# A nanobody against a bacterial ParE-like toxin

The target is a ParE-like toxin domain-containing protein of a bacterial type II toxin-antitoxin system.

Target sequence: MKLVLKDEAVRRLKRIGARDKAKVKKKIYSLLTDPFQGKMLTGKLKDFRSVKAWPLRIIYTFDPVTRIVEIETIDYRGNVYKN

Starting nanobody, numbered sequentially rather than by an antibody scheme: QWQLVESGGGLVQAGGSLRLSCTASGRTLSRFTMGWYRQTAGNEREWVAYININGRTEYADSVKGRFTISRDNAKNTVYLQMNSLKPEDTAVYYCAAWEPPPKLSLGAEVDESWGQGTPVTVSS

Predicted structure:
């Protein structure tokens, strides 16, 4: 199983304060043992999953064939829909 | 070195049932995320089912409602109960184990262990 961060997720992670960054990293790590824990998203974001690291959300995908966890973005709840 | 060993495969008529077992020697499976995969000749390996260390399960759509993954930590064994079998379920079935990495790394790869496979044939 492999962890990949998309460029957007890397950029967002750099802007997050130390306390919130630690929570985000811990939640990302948990995806390597429970990649299905995230809520399936709908609409334009179908095939994506979301997990919380309050006050932030992590948007990711998991492909059970390749066993790749790919972190798409990290943002505040509600902002994932907004450009 | 430790090993995963699948058993319980065989020939069964469509509509029948089989229970596959995956047993480990040398390691305790309770700390591993476990999965079942299957493969037919000339095709890529297909994911079937998943169970995490906390007992959360997930299934491929093609088997949902027919197959059940479970674990018995006392026997160091993971099971795949296969009901309502179809000819399309004919494959070699493999169990796999993922050990969590000891430390988060943004390029992390998790060591994977695979069994030798157990063949399942479903006749019409």
């Amino acid at each position: 199983m492999k962890l990949v961060l998309k460029d957007e997720a890397v950029r967002r992670l750099k802007r997050i304060g130390a306390r919130d960054k630690a929570k985000v990293k811990k939640k990302i790590y948990s995806l390597l043992t429970d990649p299905f824990q995230g809520k399936m998203l709908t609409g334009k974001l179908k095939d994506f999953r979301s997990v919380k690291a309050w006050p932030l959300r992590i948007i990711y995908t998991f492909d059970p064939v390749t066993r790749i966890v790919e972190i798409e973005t990290i943002d505040y709840r509600g902002n994932v829909y907004k450009n | 070195q430790w090993q995963l060993v699948e058993s319980g495969g065989g020939l069964v008529q469509a509509g029948g049932s089989l229970r596959l077992s995956c047993t480990a020697s040398g390691r305790t499976l309770s700390r591993f995320t476990m999965g079942w995969y299957r493969q037919t000749a000339g095709n890529e390996r297909e994911w079937v089912a998943y169970i995490n260390i906390n007992g959360r399960t997930e299934y491929a759509d093609s088997v949902k409602g027919r197959f059940t993954i479970s674990r018995d930590n006392a026997k160091n064994t993971v099971y795949l109960q296969m009901n309502s079998l179809k000819p399309e379920d004919t494959a070699v079935y493999y169990c796999a184990a993922w050990e969590p990495p000891p430390k988060l790394s943004l390029g992390a790869e998790v060591d994977e262990s695979w069994g030798q496979g157990t063949p399942v044939t479903v006749s019409s």

All structures and binding effects described here are computed predictions, not measurements.

## CDR2 and the target loop around F36

Y50H, in CDR2 of the binder, is predicted to disfavor binding relative to the starting design, which remains the current lead. The tyrosine hydrogen bonds to the backbone of target T33 and rests against target P35 and F36. The histidine design yields no reliable model of the complex, but a smaller, more polar ring may cover this nonpolar patch less well.

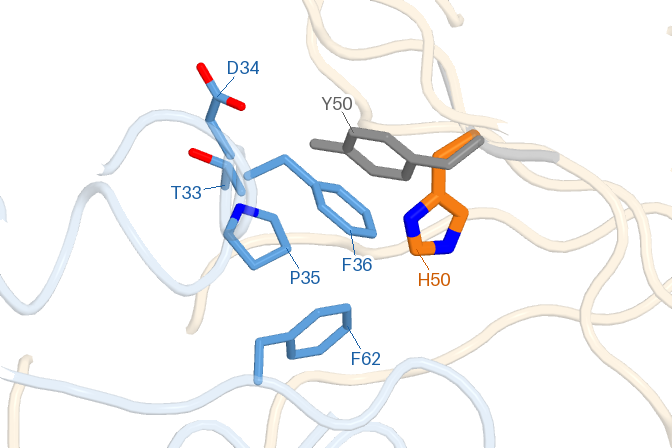
Y50H beside target T33, P35 and F36, with the old side chain gray, the new one orange and target residues blue. The close-ups each come from a single predicted structure, whose polar contacts are dashed; some don't hold up in repeat predictions, and the text doesn't count them.

When it comes to Y50I with V110K, predicted binding gets worse, and neither replacement is kept. In the lead, binder V110 pairs its backbone with that of target M1 and touches target M1 and L32. The new binding mode is uncertain. Either the loss of the aromatic ring or a charge placed among nonpolar groups could be responsible.

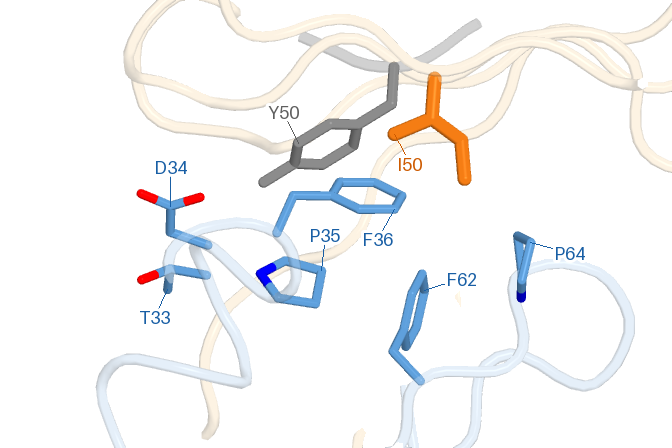
Y50I beside target T33, P35, F36 and P64.

## CDR3 and CDR2 across the binding face

The verdict on L104F in the binder's CDR3 is essentially unchanged predicted binding, so leucine stays. Leucine lies against K25 and Y29 of a target helix, whereas phenylalanine keeps only the contact with Y29. The larger side chain appears tolerated but offers no advantage.

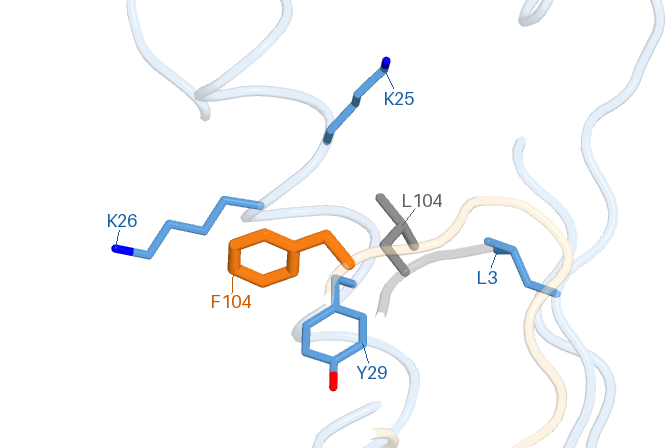
L104F beside target K25, K26 and Y29.

E58L within the binder's CDR2 strongly disfavors predicted binding and is dropped. The glutamate leans on target F36, a neighbor that might seem to suit leucine, yet the leucine design cannot be placed on the target with confidence. This contact does not explain so large a loss.

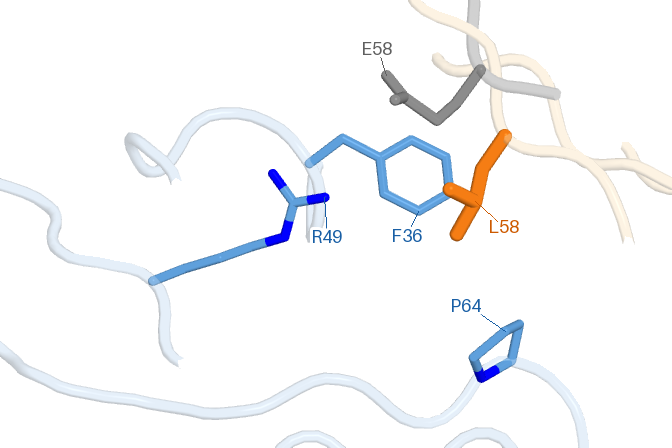
E58L beside target F36, R49 and P64.

With W98D and P101I together, modelled binding gets much worse, and the lead stands. Binder W98 lies against target M1 and R67, while binder P101 touches target Y29 and L32 and hydrogen bonds to Y29 through its backbone. No dependable complex emerges after the change. Aspartate removes a broad packing surface and isoleucine removes proline's restraint on the loop, so either could contribute.

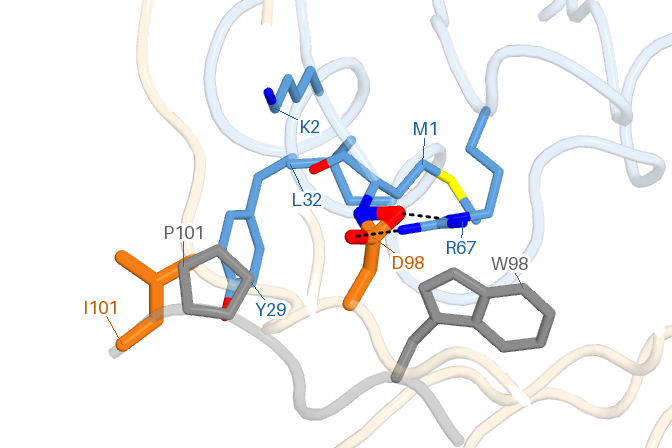
W98D and P101I with target M1, Y29, L32 and R67.

The verdict on W98F alone is about the same predicted binding, and tryptophan is retained. Phenylalanine still meets target M1 and R67, suggesting that a smaller aromatic ring suffices in this setting. Elsewhere, binder Y50 trades its hydrogen bond to target T33 and its contact with P35 for contacts with target M1 and F62, and binder N52 settles against target D34.

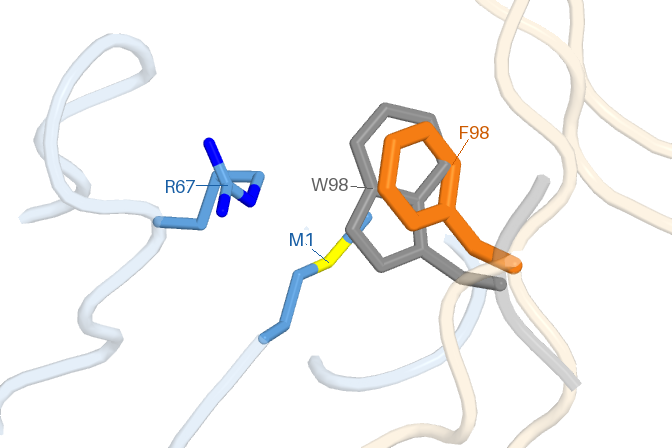
W98F beside target M1 and R67.

Y50G in the binder is predicted to disfavor binding strongly and is discarded. Glycine leaves no side chain to reach target T33, P35 or F36, and no convincing bound arrangement is found. The loss exceeds that with histidine or in the isoleucine design, consistent with a need for bulk here, although added backbone flexibility may also matter.

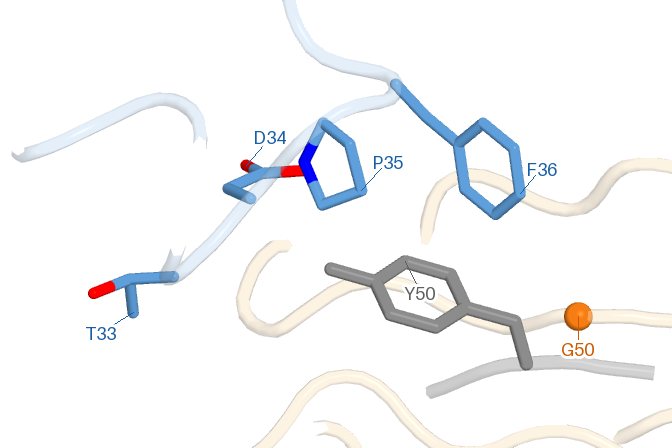
Y50G beside target T33, D34, P35 and F36.

## CDR1, CDR3 and the target's N-terminal strand

When it comes to G107N, predicted binding stays about where it was, and the lead is unchanged. The binder's glycine only grazes target L3, and asparagine finds no lasting partner. Binder N52 gains a contact with target D34, without evident benefit.

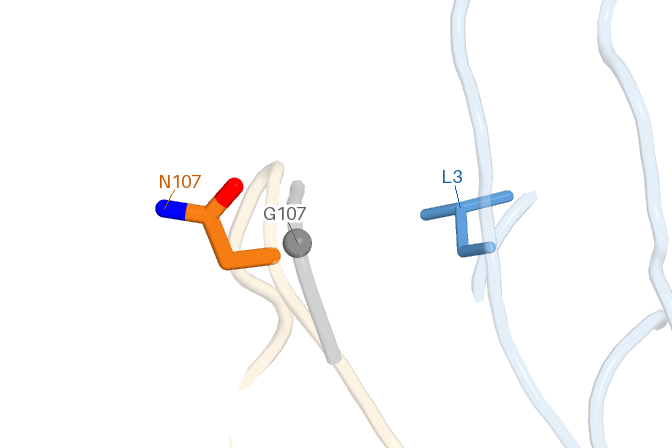
G107N near target L3.

The verdict on T33M in the binder's CDR1 is improved predicted binding, and this design becomes the current lead. The binder's threonine hydrogen bonds to the backbone of target T33, which happens to share its number. Methionine gives up that bond and packs against the same residue. Elsewhere, binder Y37 gains a hydrogen bond to target R67, while packing is lost between binder R56 and target Q37 and between binder V110 and target M1. A longer nonpolar side chain may be worth more here than a hydrogen bond that competes with water, though the other shifts could contribute.

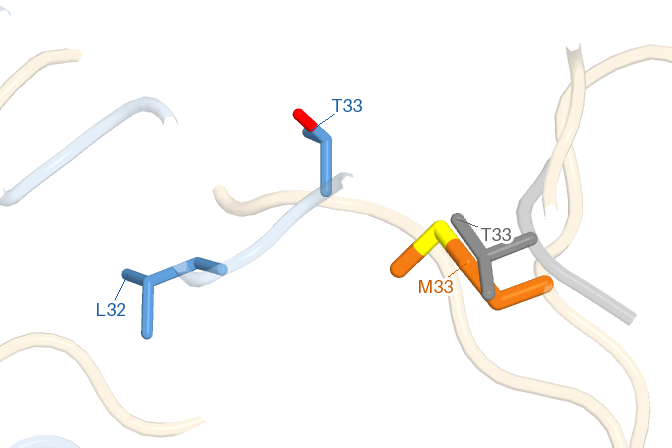
Binder T33M beside target L32 and T33.

L106R with G107E, within the binder's CDR3, favors predicted binding, and both join M33 in the current lead. Where leucine simply touches target L5, arginine forms a backbone-to-backbone hydrogen bond with L5, makes a salt bridge with target D7 and lies against target V10. The new glutamate rests on target V4, while binder P101 loses its hydrogen bond to target Y29.

Binder A108 and V110 already pair with the backbone of target L3 and M1, so the new bond extends the pairing along this strand. Arginine plausibly suits the site because its hydrocarbon stem can pack while its charged tip reaches an acid. The share of each replacement in the gain is unknown.

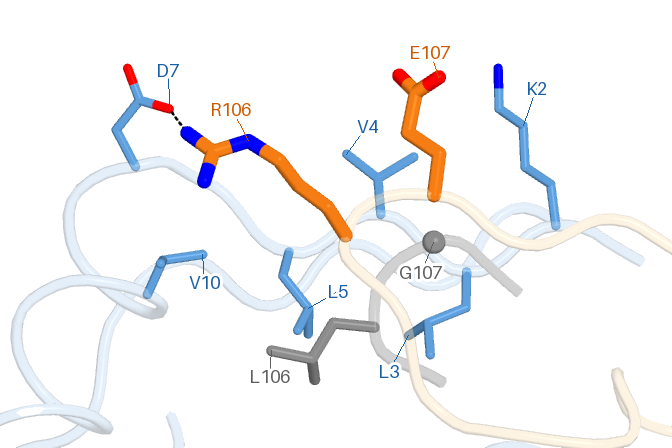
L106R and G107E with target V4, L5, D7 and V10, the old binder laid onto the new pose.

## CDR3 between the target's strand and helix

With L104F made in this lead, computed binding again stays about where it was, and leucine is kept. Leucine now touches target K25, I28 and Y29. Phenylalanine keeps these partners, reaches target L3, L5 and L13, and adds a hydrogen bond from its backbone to Y29. A wider set of contacts does not necessarily make a better design.

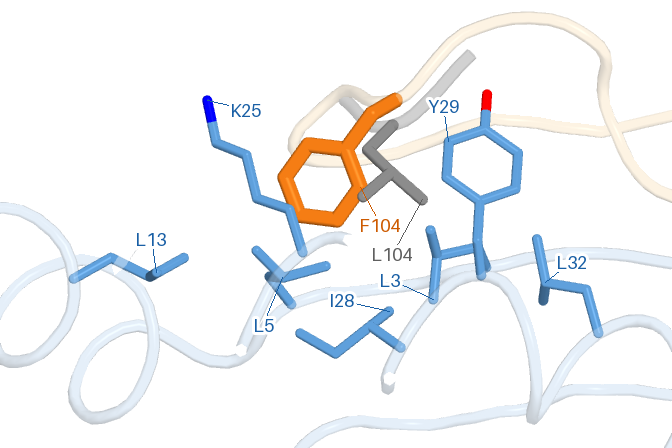
L104F among target L3, L5, L13, K25, I28 and Y29.

The verdict on A108I is greatly reduced predicted binding, so alanine stays. Binder A108 pairs backbone to backbone with target L3, and the isoleucine design has no trustworthy placement. A bulky, branched side chain may be hard to accommodate where the two main chains run so close.

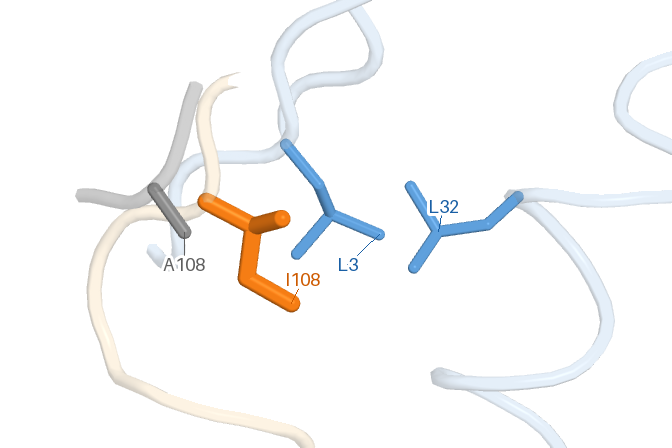
A108I beside target L3 and L32.

## The surface around target L32 and T33

Y50F with P101E in the binder strongly disfavors predicted binding, and neither is carried forward. Phenylalanine lacks the hydroxyl that bonds to the backbone of target T33, and glutamate puts a charge where proline now touches the nonpolar target residues M1 and L32. The resulting complex is too uncertain to interpret, and the paired change cannot show that the hydroxyl itself is essential.

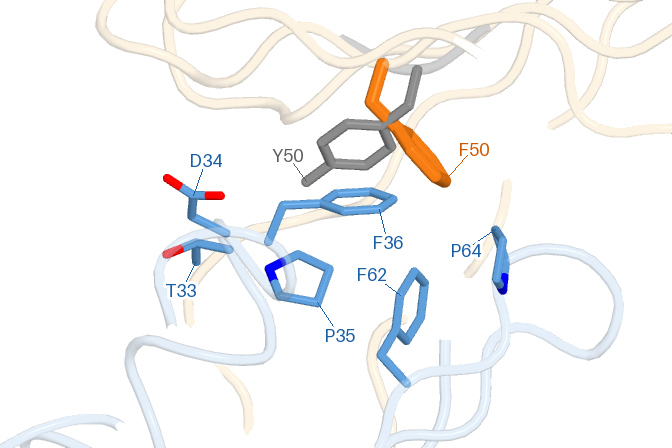
Y50F beside target T33, P35 and F36.

When it comes to M33A with W98F, predicted binding gets much worse, and the lead holds. Alanine still touches target T33, and phenylalanine still meets target M1 and R67. Among other shifts, binder Y37 exchanges its hydrogen bond to target R67 for simple packing, and binder Y37 and W47 both lose target V65. Since W98F alone is neutral in the starting design, suspicion falls on the loss of methionine, although shrinking both side chains at once may be what matters.

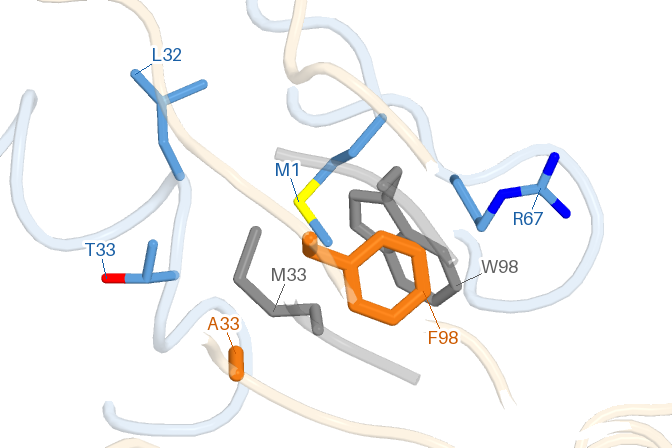
M33A and W98F with target M1, L32, T33 and R67.

The verdict on N52M with L104F is reduced predicted binding, and the pair is set aside. In the lead, binder N52 hydrogen bonds to the backbone of target T33, whereas methionine lies against target D34 and F36. Phenylalanine keeps target K25 and I28, gains L5 and L13, and loses Y29. The binder's framework again loses target V65 and the hydrogen bond to target R67. Because L104F alone is neutral in this lead, removing the polar asparagine is the likelier cause.

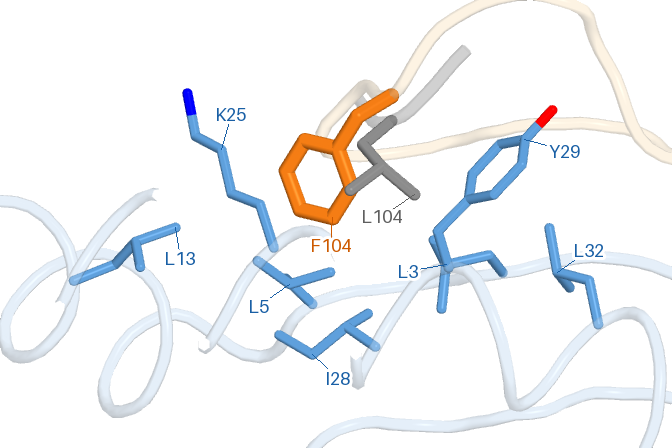
L104F among target L5, L13, K25 and I28.

## The CDR3 strand and its neighbors

L104E with E107M, within the binder's CDR3, is expected to disfavor binding strongly and is not adopted. In the lead, L104 rests on target K25, I28 and Y29, and E107 on target V4. No reliable arrangement is found for the new design. Burying a carboxylate on a largely nonpolar patch may be costly even with K25 nearby, but an effect of the methionine cannot be excluded.

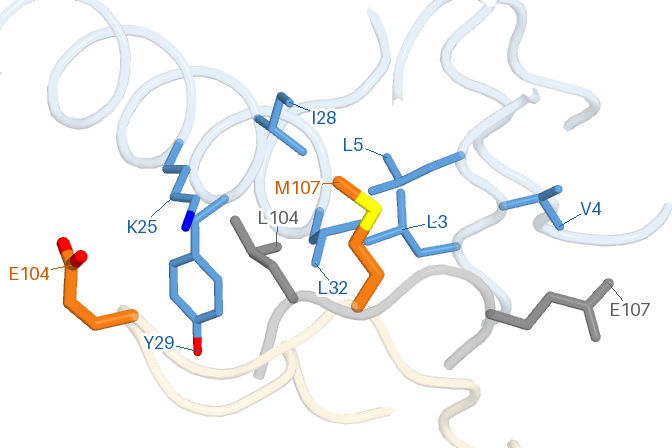
L104E and E107M with target V4, K25, I28 and Y29, the variant laid onto the earlier design's pose.

With N52M and A108I together, modelled binding gets much worse, and both are rejected. Methionine again trades the hydrogen bond to target T33 for contacts with target D34 and F36. Isoleucine keeps the backbone bond to target L3 and touches target L3 and L32, so it can fit. However, binder M33 shifts from target T33 to M1 and P35, and binder Y37 loses target V65 and its hydrogen bond to target R67. Both replacements appear in other unfavorable designs, and their bulk may be accommodated at the expense of the surrounding interface.

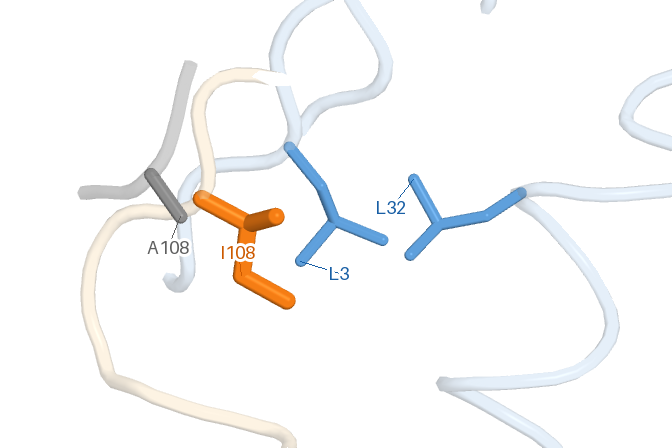
A108I beside target L3 and L32.

## The interface as a whole

The best design carries T33M, L106R and G107E. It is predicted to bind far better than the starting nanobody, with moderate confidence in the modelled interface.

Final sequence: QWQLVESGGGLVQAGGSLRLSCTASGRTLSRFMMGWYRQTAGNEREWVAYININGRTEYADSVKGRFTISRDNAKNTVYLQMNSLKPEDTAVYYCAAWEPPPKLSREAEVDESWGQGTPVTVSS

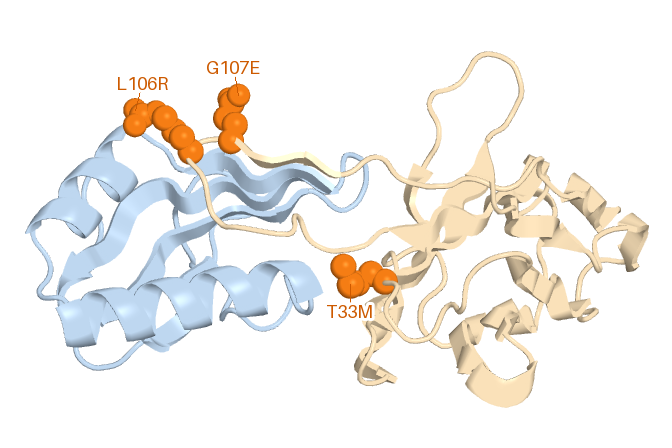
The final complex, with the target pale blue, the binder pale orange and the side chains from T33M, L106R and G107E as orange spheres.

The predictions favor a binder whose CDR3 pairs with the target's N-terminal strand, through backbone bonds from binder positions 106, 108 and 110 to target L5, L3 and M1. Along this stretch they favor a small side chain at 108 and the combination of arginine at 106, reaching target D7, with glutamate at 107. Binder position 104 accepts leucine or phenylalanine against the target helix, and position 98 suits an aromatic ring against target M1 and R67.

Around target T33 to F36, the preferred binder residues are methionine at 33, tyrosine at 50, a hydrogen-bonding asparagine at 52 and glutamate at 58. Binder Y37, W47 and W114 add framework contacts, and binder R56 and E112 form salt bridges with target D34 and R67, though none of these is tested by replacement.

The predictions argue most directly against histidine or glycine at binder position 50, leucine at 58 and isoleucine at 108. Charges at 98, 101, 104 or 110, alanine at 33 and methionine at 52 also look unfavorable, with the caution that each appears only alongside another replacement.